Engineer: The target is galactose isomerase, and the binder is a 63-residue minibinder.

Target sequence: MTIAIGSDMDAAILKVAVEELQKRGHEVLPFGRLLTAEAPWPKVGMEVAEAVVRGHADQGIVFCWTGTGVSMAANKVKGARAALCWDAPTAAGARQWNDANILAMSLRYTSEEMLKEILNAWFSNATSTEEEDQACIRYLKEMDA

Starting binder: MTKKEERKLLFEIVELQKKAAKQGSEYAELIAEFHVDGVKNPELIEEYAEAAKELLEEEEANQ

Here is the predicted structure of the unmutated complex.
Amino acid sequence: MTIAIGSDMDAAILKVAVEELQKRGHEVLPFGRLLTAEAPWPKVGMEVAEAVVRGHADQGIVFCWTGTGVSMAANKVKGARAALCWDAPTAAGARQWNDANILAMSLRYTSEEMLKEILNAWFSNATSTEEEDQACIRYLKEMDA
Amino acid sequence: MTKKEERKLLFEIVELQKKAAKQGSEYAELIAEFHVDGVKNPELIEEYAEAAKELLEEEEANQ
């Protein structure tokens, strides 16, 4: 897949994230501090989300200090479903039950080992086919109309 | 253009941006803007890729 990835701050875990994506055979489309020196978190969230919803990336990954800002910004773009995740069960649930297409993470909280666990769960889980889950996902998608 | 072709051109702009940044080019930030704007305006991606190449070629020729 092509994964858009962005951050408003530089951090060692960004290199780890890119390496983990490339090891899985993904291409990385960079935004924010992975591309340029100036990267305010609202712009990062919007740019990654637009790459996803316009089809230039299949999914997105966004970072800021708490992860909350880039998650909020991404979710203002119609068609984006950004989920702030702090562990593997949360990342699995975001994929399964929320059909999340953008993974948001905190630079402050996420260790390199937590990042690897989160990414493994995120890419190992598909969206639920259960009707109850699909009904909630449709309701969420209809809110973008 | 197809989405595959658009993605290819966006990756080319990224590689040109990385080259510009590595060599200290004054155009590194502008080429980064071409990438971002190309996502929003896919009809311009080809023009942005060509412009990025031309800017770096002219800069290198002057040095």

Where is the site?

Analyst: It spans the target's strand residues Thr2 and Glu27 to Phe31, a helix face from Met46 to Arg54, and loops at Leu35 to Ala37 and Gly55 to Asp58. All structures and outcomes here are computed, not measured.

Engineer: The first round changes binder valine 39 to phenylalanine. What happens?

Analyst: Val39, in helix 2, rests against the target's Phe31, Glu50 and Ala51. The edit is predicted to be damaging. No reliable pose emerges, perhaps because the ring is too large for that space.

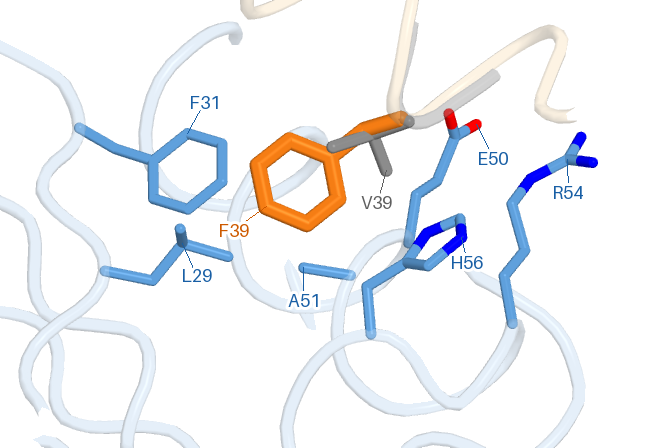
Valine 39 to phenylalanine, overlaid on the earlier pose near target Phe31, Glu50 and Ala51, with the old side chain gray, the new orange and target residues blue. Only one of the repeated predictions is pictured each time, with dashes for its possible hydrogen bonds; only those that persist from model to model count as bonds in the text.

Engineer: And valine 39 to isoleucine?

Analyst: Replacing the same valine this way is predicted to be tolerated, with no real gain, so the start remains the running best. Isoleucine meets the same three residues, suggesting room for one extra carbon.

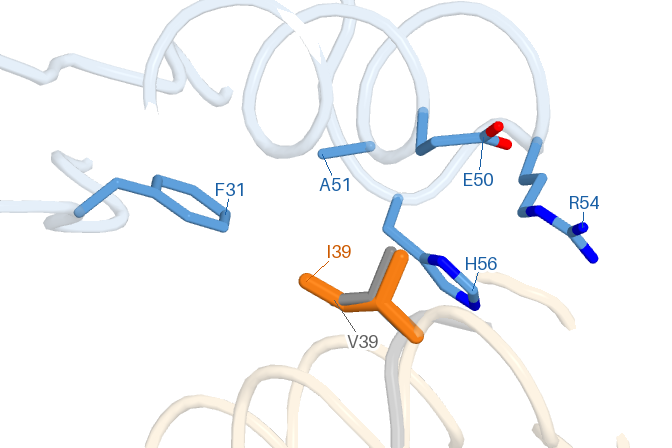
Valine 39 to isoleucine, near target Phe31, Glu50 and Ala51.

Engineer: What about glutamine 17 to lysine, in helix 1?

Analyst: Gln17 lies against target Leu35 and hydrogen-bonds to its backbone. The edit is expected to enhance affinity and joins the running best. Lysine keeps both contacts, while binder Pro42 gains contact with target His56. The local contacts don't explain the improvement.

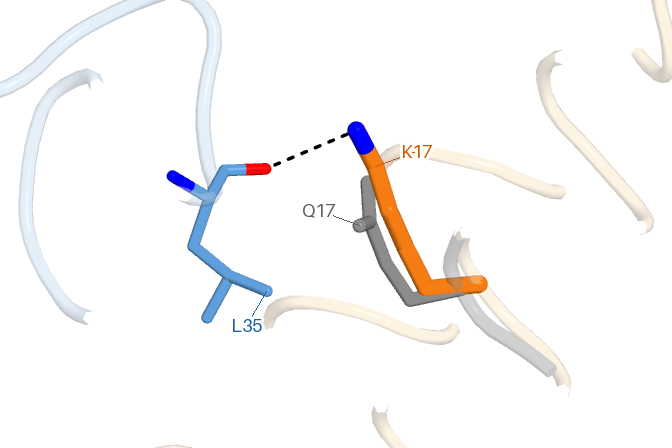
Glutamine 17 to lysine, beside target Leu35.

Engineer: Valine 14 to phenylalanine, with proline 42 to alanine?

Analyst: Val14, in helix 1, touches target Pro30, and Pro42, in helix 3, touches target His56. The pair is computed to be unfavorable. Phe14 reaches target Leu35 as well as Pro30, but Ala42 only grazes His56. Either crowding by the ring or lost proline packing could be responsible.

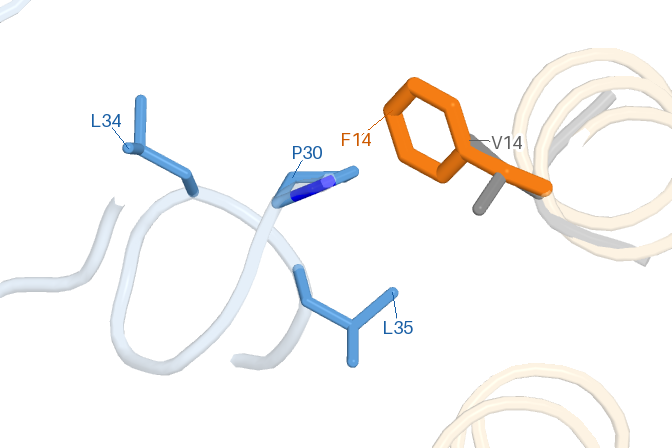
Valine 14 to phenylalanine, near target Pro30, Leu34 and Leu35.

Engineer: How about arginine 7 to lysine, histidine 35 to phenylalanine and isoleucine 45 to alanine?

Analyst: Arg7, in helix 1, forms a salt bridge with target Asp58, leans on His56, and hydrogen-bonds to Thr2 and the Gly55 and His56 backbones. Binder His35, in helix 2, contacts target Leu29, Phe31 and Leu35 and bonds to Pro30's backbone. Binder Ile45, in helix 3, just brushes His56.

The set is expected to reduce affinity. Lys7 keeps target Thr2 but pairs with Glu27, leaving the Asp58 loop, and Phe35 keeps the packing without the hydrogen bond. Binder Glu29 also loses its bond to target Ala37. Any of these losses may contribute.

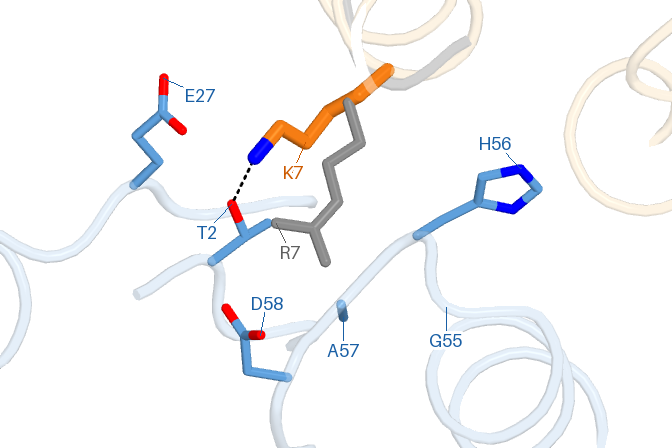
Arginine 7 to lysine, near target Thr2, Glu27 and Asp58.

Engineer: Suppose arginine 7 to lysine and histidine 35 to phenylalanine come with phenylalanine 11 to glutamate.

Analyst: Arg7 and His35 start as before, and Phe11, in helix 1, covers the target's Thr2, Glu27, Val28 and Leu29. This round is predicted to be severely damaging, with no dependable pose. A carboxylate near target Glu27 may be repelled, though that edit isn't isolated.

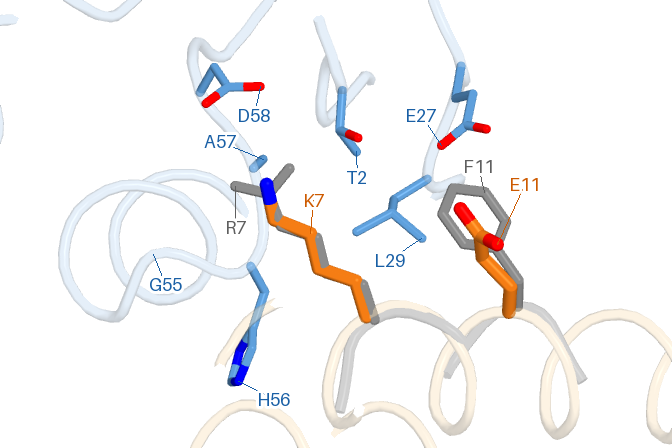
Arginine 7 to lysine and phenylalanine 11 to glutamate, near target Glu27, Leu29 and Asp58.

Engineer: What does arginine 7 to tyrosine do alone?

Analyst: Arg7 ties the binder to target Thr2 and the Asp58 loop. Its replacement is expected to reduce affinity sharply. The binder can't be placed with confidence, plausibly because a neutral ring cannot reproduce arginine's salt bridge and multiple hydrogen bonds.

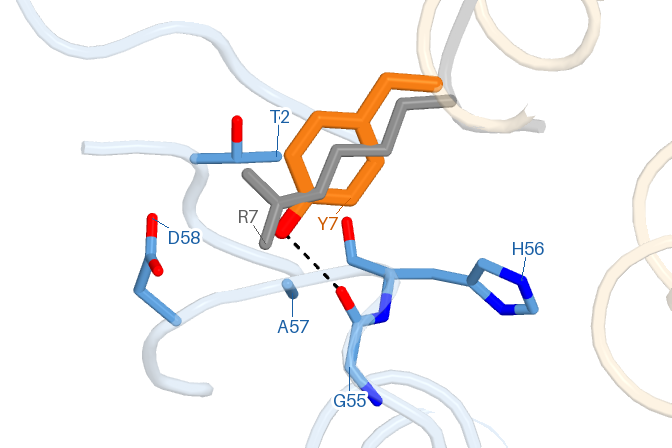
Arginine 7 to tyrosine, near target Gly55, His56 and Asp58.

Engineer: Histidine 35 to leucine, with lysine 40 to aspartate?

Analyst: Binder His35 sits among target Leu29, Phe31 and Leu35, bonded to Pro30, while Lys40, also in helix 2, skims target Met46, Glu50 and Arg54. The pair is computed to be strongly favorable and becomes the running best. The new leucine contacts target Leu29 and Leu35, and Asp40's backbone hydrogen-bonds to target Arg54. Leucine may suit this greasy patch, and aspartate the nearby positive charge, but their effects can't be separated.

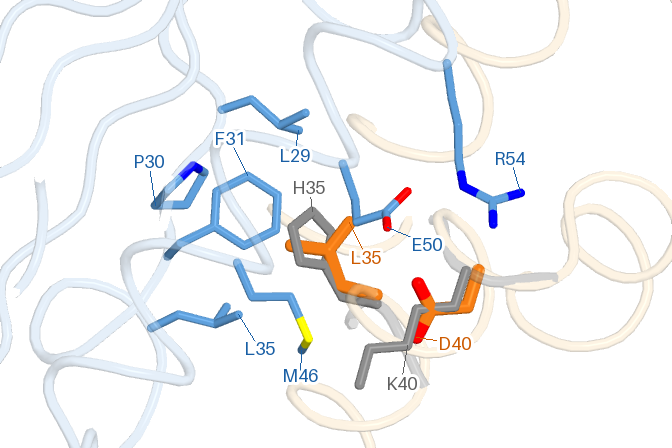
Histidine 35 to leucine and lysine 40 to aspartate, near target Leu29, Leu35 and Arg54.

Engineer: How about phenylalanine 11 to glutamine, aspartate 40 to lysine and asparagine 41 to histidine?

Analyst: Phe11 covers the target's strands, Asp40 bonds to target Arg54, and Asn41, in a binder loop, has no lasting contact. The set is predicted to be advantageous and is carried forward. Gln11 hydrogen-bonds to target Val28's backbone, Lys40 keeps the Arg54 bond, and His41 stays free. Binder Arg7 loses its bonds to Thr2 and His56, and binder Val39 leaves Phe31. Glutamine may satisfy an exposed strand edge, though credit is uncertain. Aspartate's charge appears unnecessary for the backbone bond.

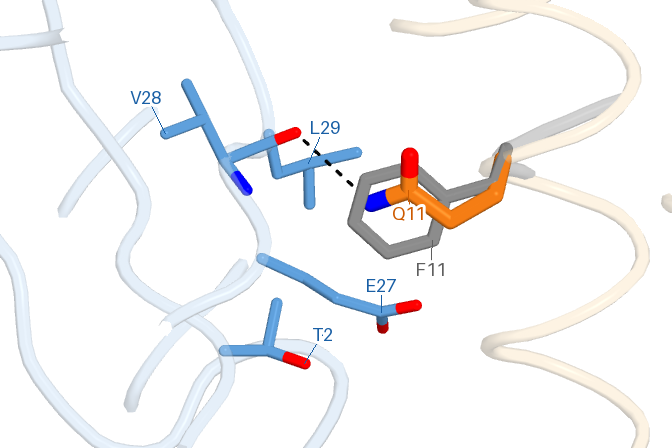
Phenylalanine 11 to glutamine, near target Glu27, Val28 and Leu29.

Engineer: And valine 14 to lysine?

Analyst: Val14 still rests on target Pro30. The edit is computed to be highly unfavorable and yields no trustworthy pose. A long, charged side chain probably fits this small nonpolar contact poorly.

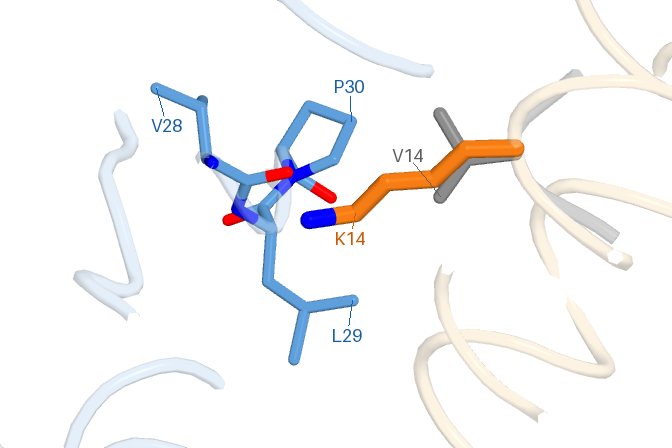
Valine 14 to lysine, overlaid on the earlier pose near target Val28, Leu29 and Pro30.

Engineer: Binder leucine 35 to glutamate, with lysine 40 to asparagine?

Analyst: The leucine meets target Leu29 and Leu35, and Lys40's backbone holds target Arg54. The pair is expected to reduce affinity greatly, leaving the pose unresolved. Burying a charge between leucines is a likely cost, although asparagine may contribute.

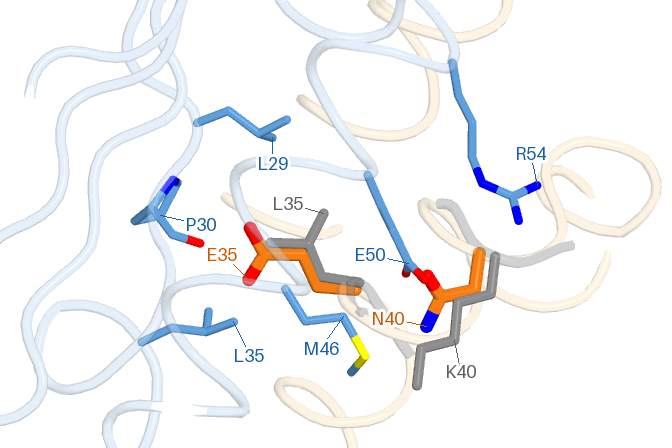
Leucine 35 to glutamate and lysine 40 to asparagine, overlaid on the earlier pose near target Leu29, Leu35 and Arg54.

Engineer: What of arginine 7 to isoleucine, glycine 38 to histidine and lysine 40 to alanine?

Analyst: Arg7 now engages target Gly55 through Asp58. Gly38, in helix 2, hardly reaches target His56, and Lys40 bonds to Arg54. This round is predicted to be very damaging, with no clear placement. Losing the salt bridge could explain it, as could crowding where glycine was.

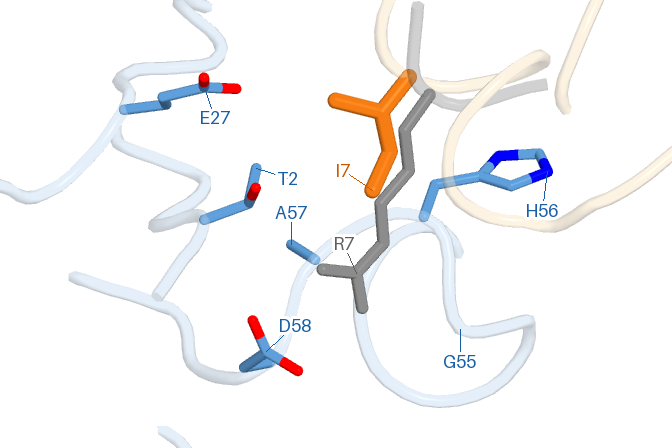
Arginine 7 to isoleucine, near target Gly55, His56 and Asp58.

Engineer: Arginine 7 to lysine, with valine 36 to isoleucine?

Analyst: Arg7 holds that same loop, and Val36, in helix 2, touches target Phe31 and Glu47. The pair is computed to be strongly unfavorable, and no convincing pose results. Lysine keeps the charge but lacks arginine's flat, branched hydrogen-bonding group, which may matter. Isoleucine's added bulk is another possibility.

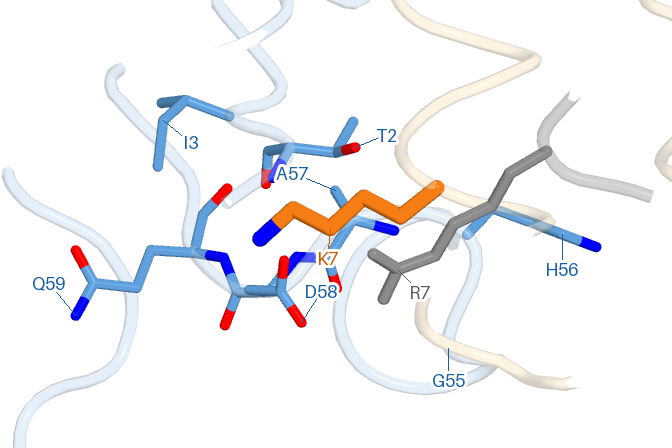
Arginine 7 to lysine, overlaid on the earlier pose near target Gly55, His56 and Asp58.

Engineer: What about lysine 3 to isoleucine, lysine 17 to alanine and glutamate 26 to lysine?

Analyst: In helix 1, Lys3 touches target Gly55 and bonds to Arg54's backbone, while Lys17 bonds to target Leu35. Glu26, in a binder loop, has no stable contact. The set is predicted to be tolerated, leaving the running best unchanged. Ile3 and Ala17 keep the packing without the hydrogen bonds, so those bonds seem dispensable. Lys26 stays free, and binder Leu35 shifts from the target's two leucines to Phe31.

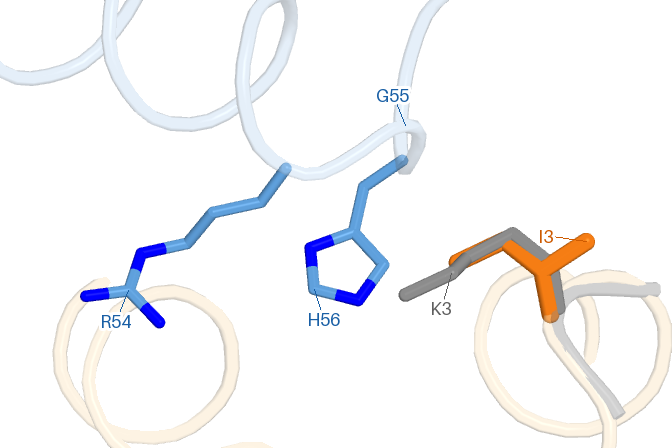
Lysine 3 to isoleucine, near target Arg54, Gly55 and His56.

Engineer: Glutamate 6 to aspartate, with binder leucine 35 to glycine?

Analyst: Glu6, in helix 1, hydrogen-bonds to target His56, and the leucine lies against target Leu29 and Leu35. The pair is expected to reduce affinity substantially. Asp6 scarcely reaches His56, Gly35 has no steady contact, and binder Lys40 loses its Arg54 bond. Both replacements look too short, and glycine may also loosen the helix.

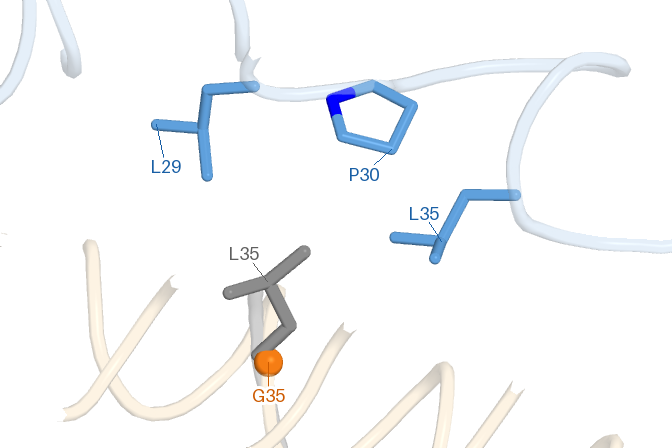
Binder leucine 35 to glycine, near target Leu29, Pro30 and Leu35.

Engineer: And arginine 7 to tyrosine, with alanine 32 to lysine?

Analyst: Arg7 pairs with target Asp58, and Ala32, in helix 2, touches target Leu35. The round is predicted to be severely damaging, without a reliable pose. The tyrosine's earlier effect alone suggests it could account for this, so the lysine's role is unclear.

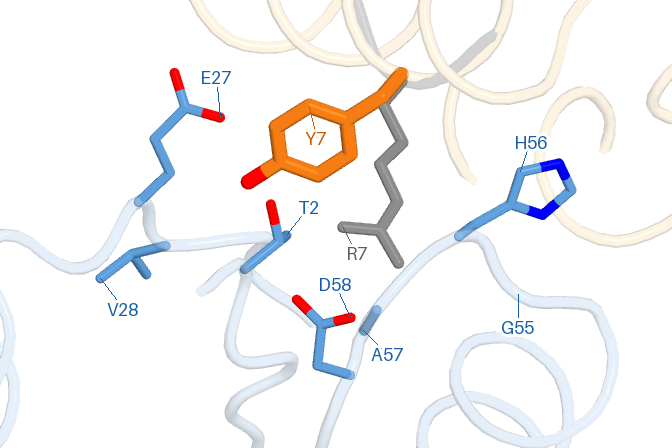
Arginine 7 to tyrosine, overlaid on the earlier pose near target Thr2, His56 and Asp58.

Engineer: Which design is best overall?

Analyst: The one from round nine, carrying phenylalanine 11 to glutamine, glutamine 17 to lysine, histidine 35 to leucine and asparagine 41 to histidine. It is computed to be far more favorable than the start, with a confidently predicted interface.

Final binder: MTKKEERKLLQEIVELKKKAAKQGSEYAELIAEFLVDGVKHPELIEEYAEAAKELLEEEEANQ

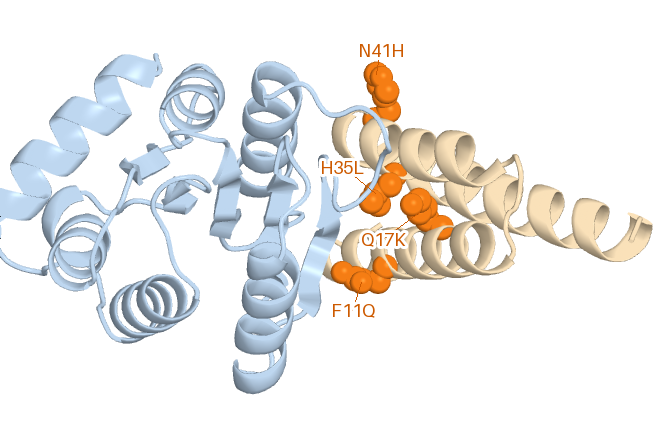
The final complex, with the target pale blue, the binder pale orange and side chains that differ from the start as orange spheres.

Engineer: So what does this target want from a binder?

Analyst: The predictions favor arginine at binder position 7, facing the target's Asp58 loop, with Glu6, Leu10 and Pro42 around target His56. They favor compact nonpolar side chains in the middle: valine at 14 on target Pro30, leucine at 35 against the target's leucines, and valine or isoleucine at 39. Glutamine at 11 and lysine at 17 reach target backbone, while position 40 holds target Arg54 through its own backbone. Support for the binder's Gln11 and Leu35 comes only from combined edits.

They disfavor tyrosine at 7, lysine at 14 and phenylalanine at 39. Less certainly, they argue against other replacements for Arg7, acidic residues at 11 or 35, and glycine at 35.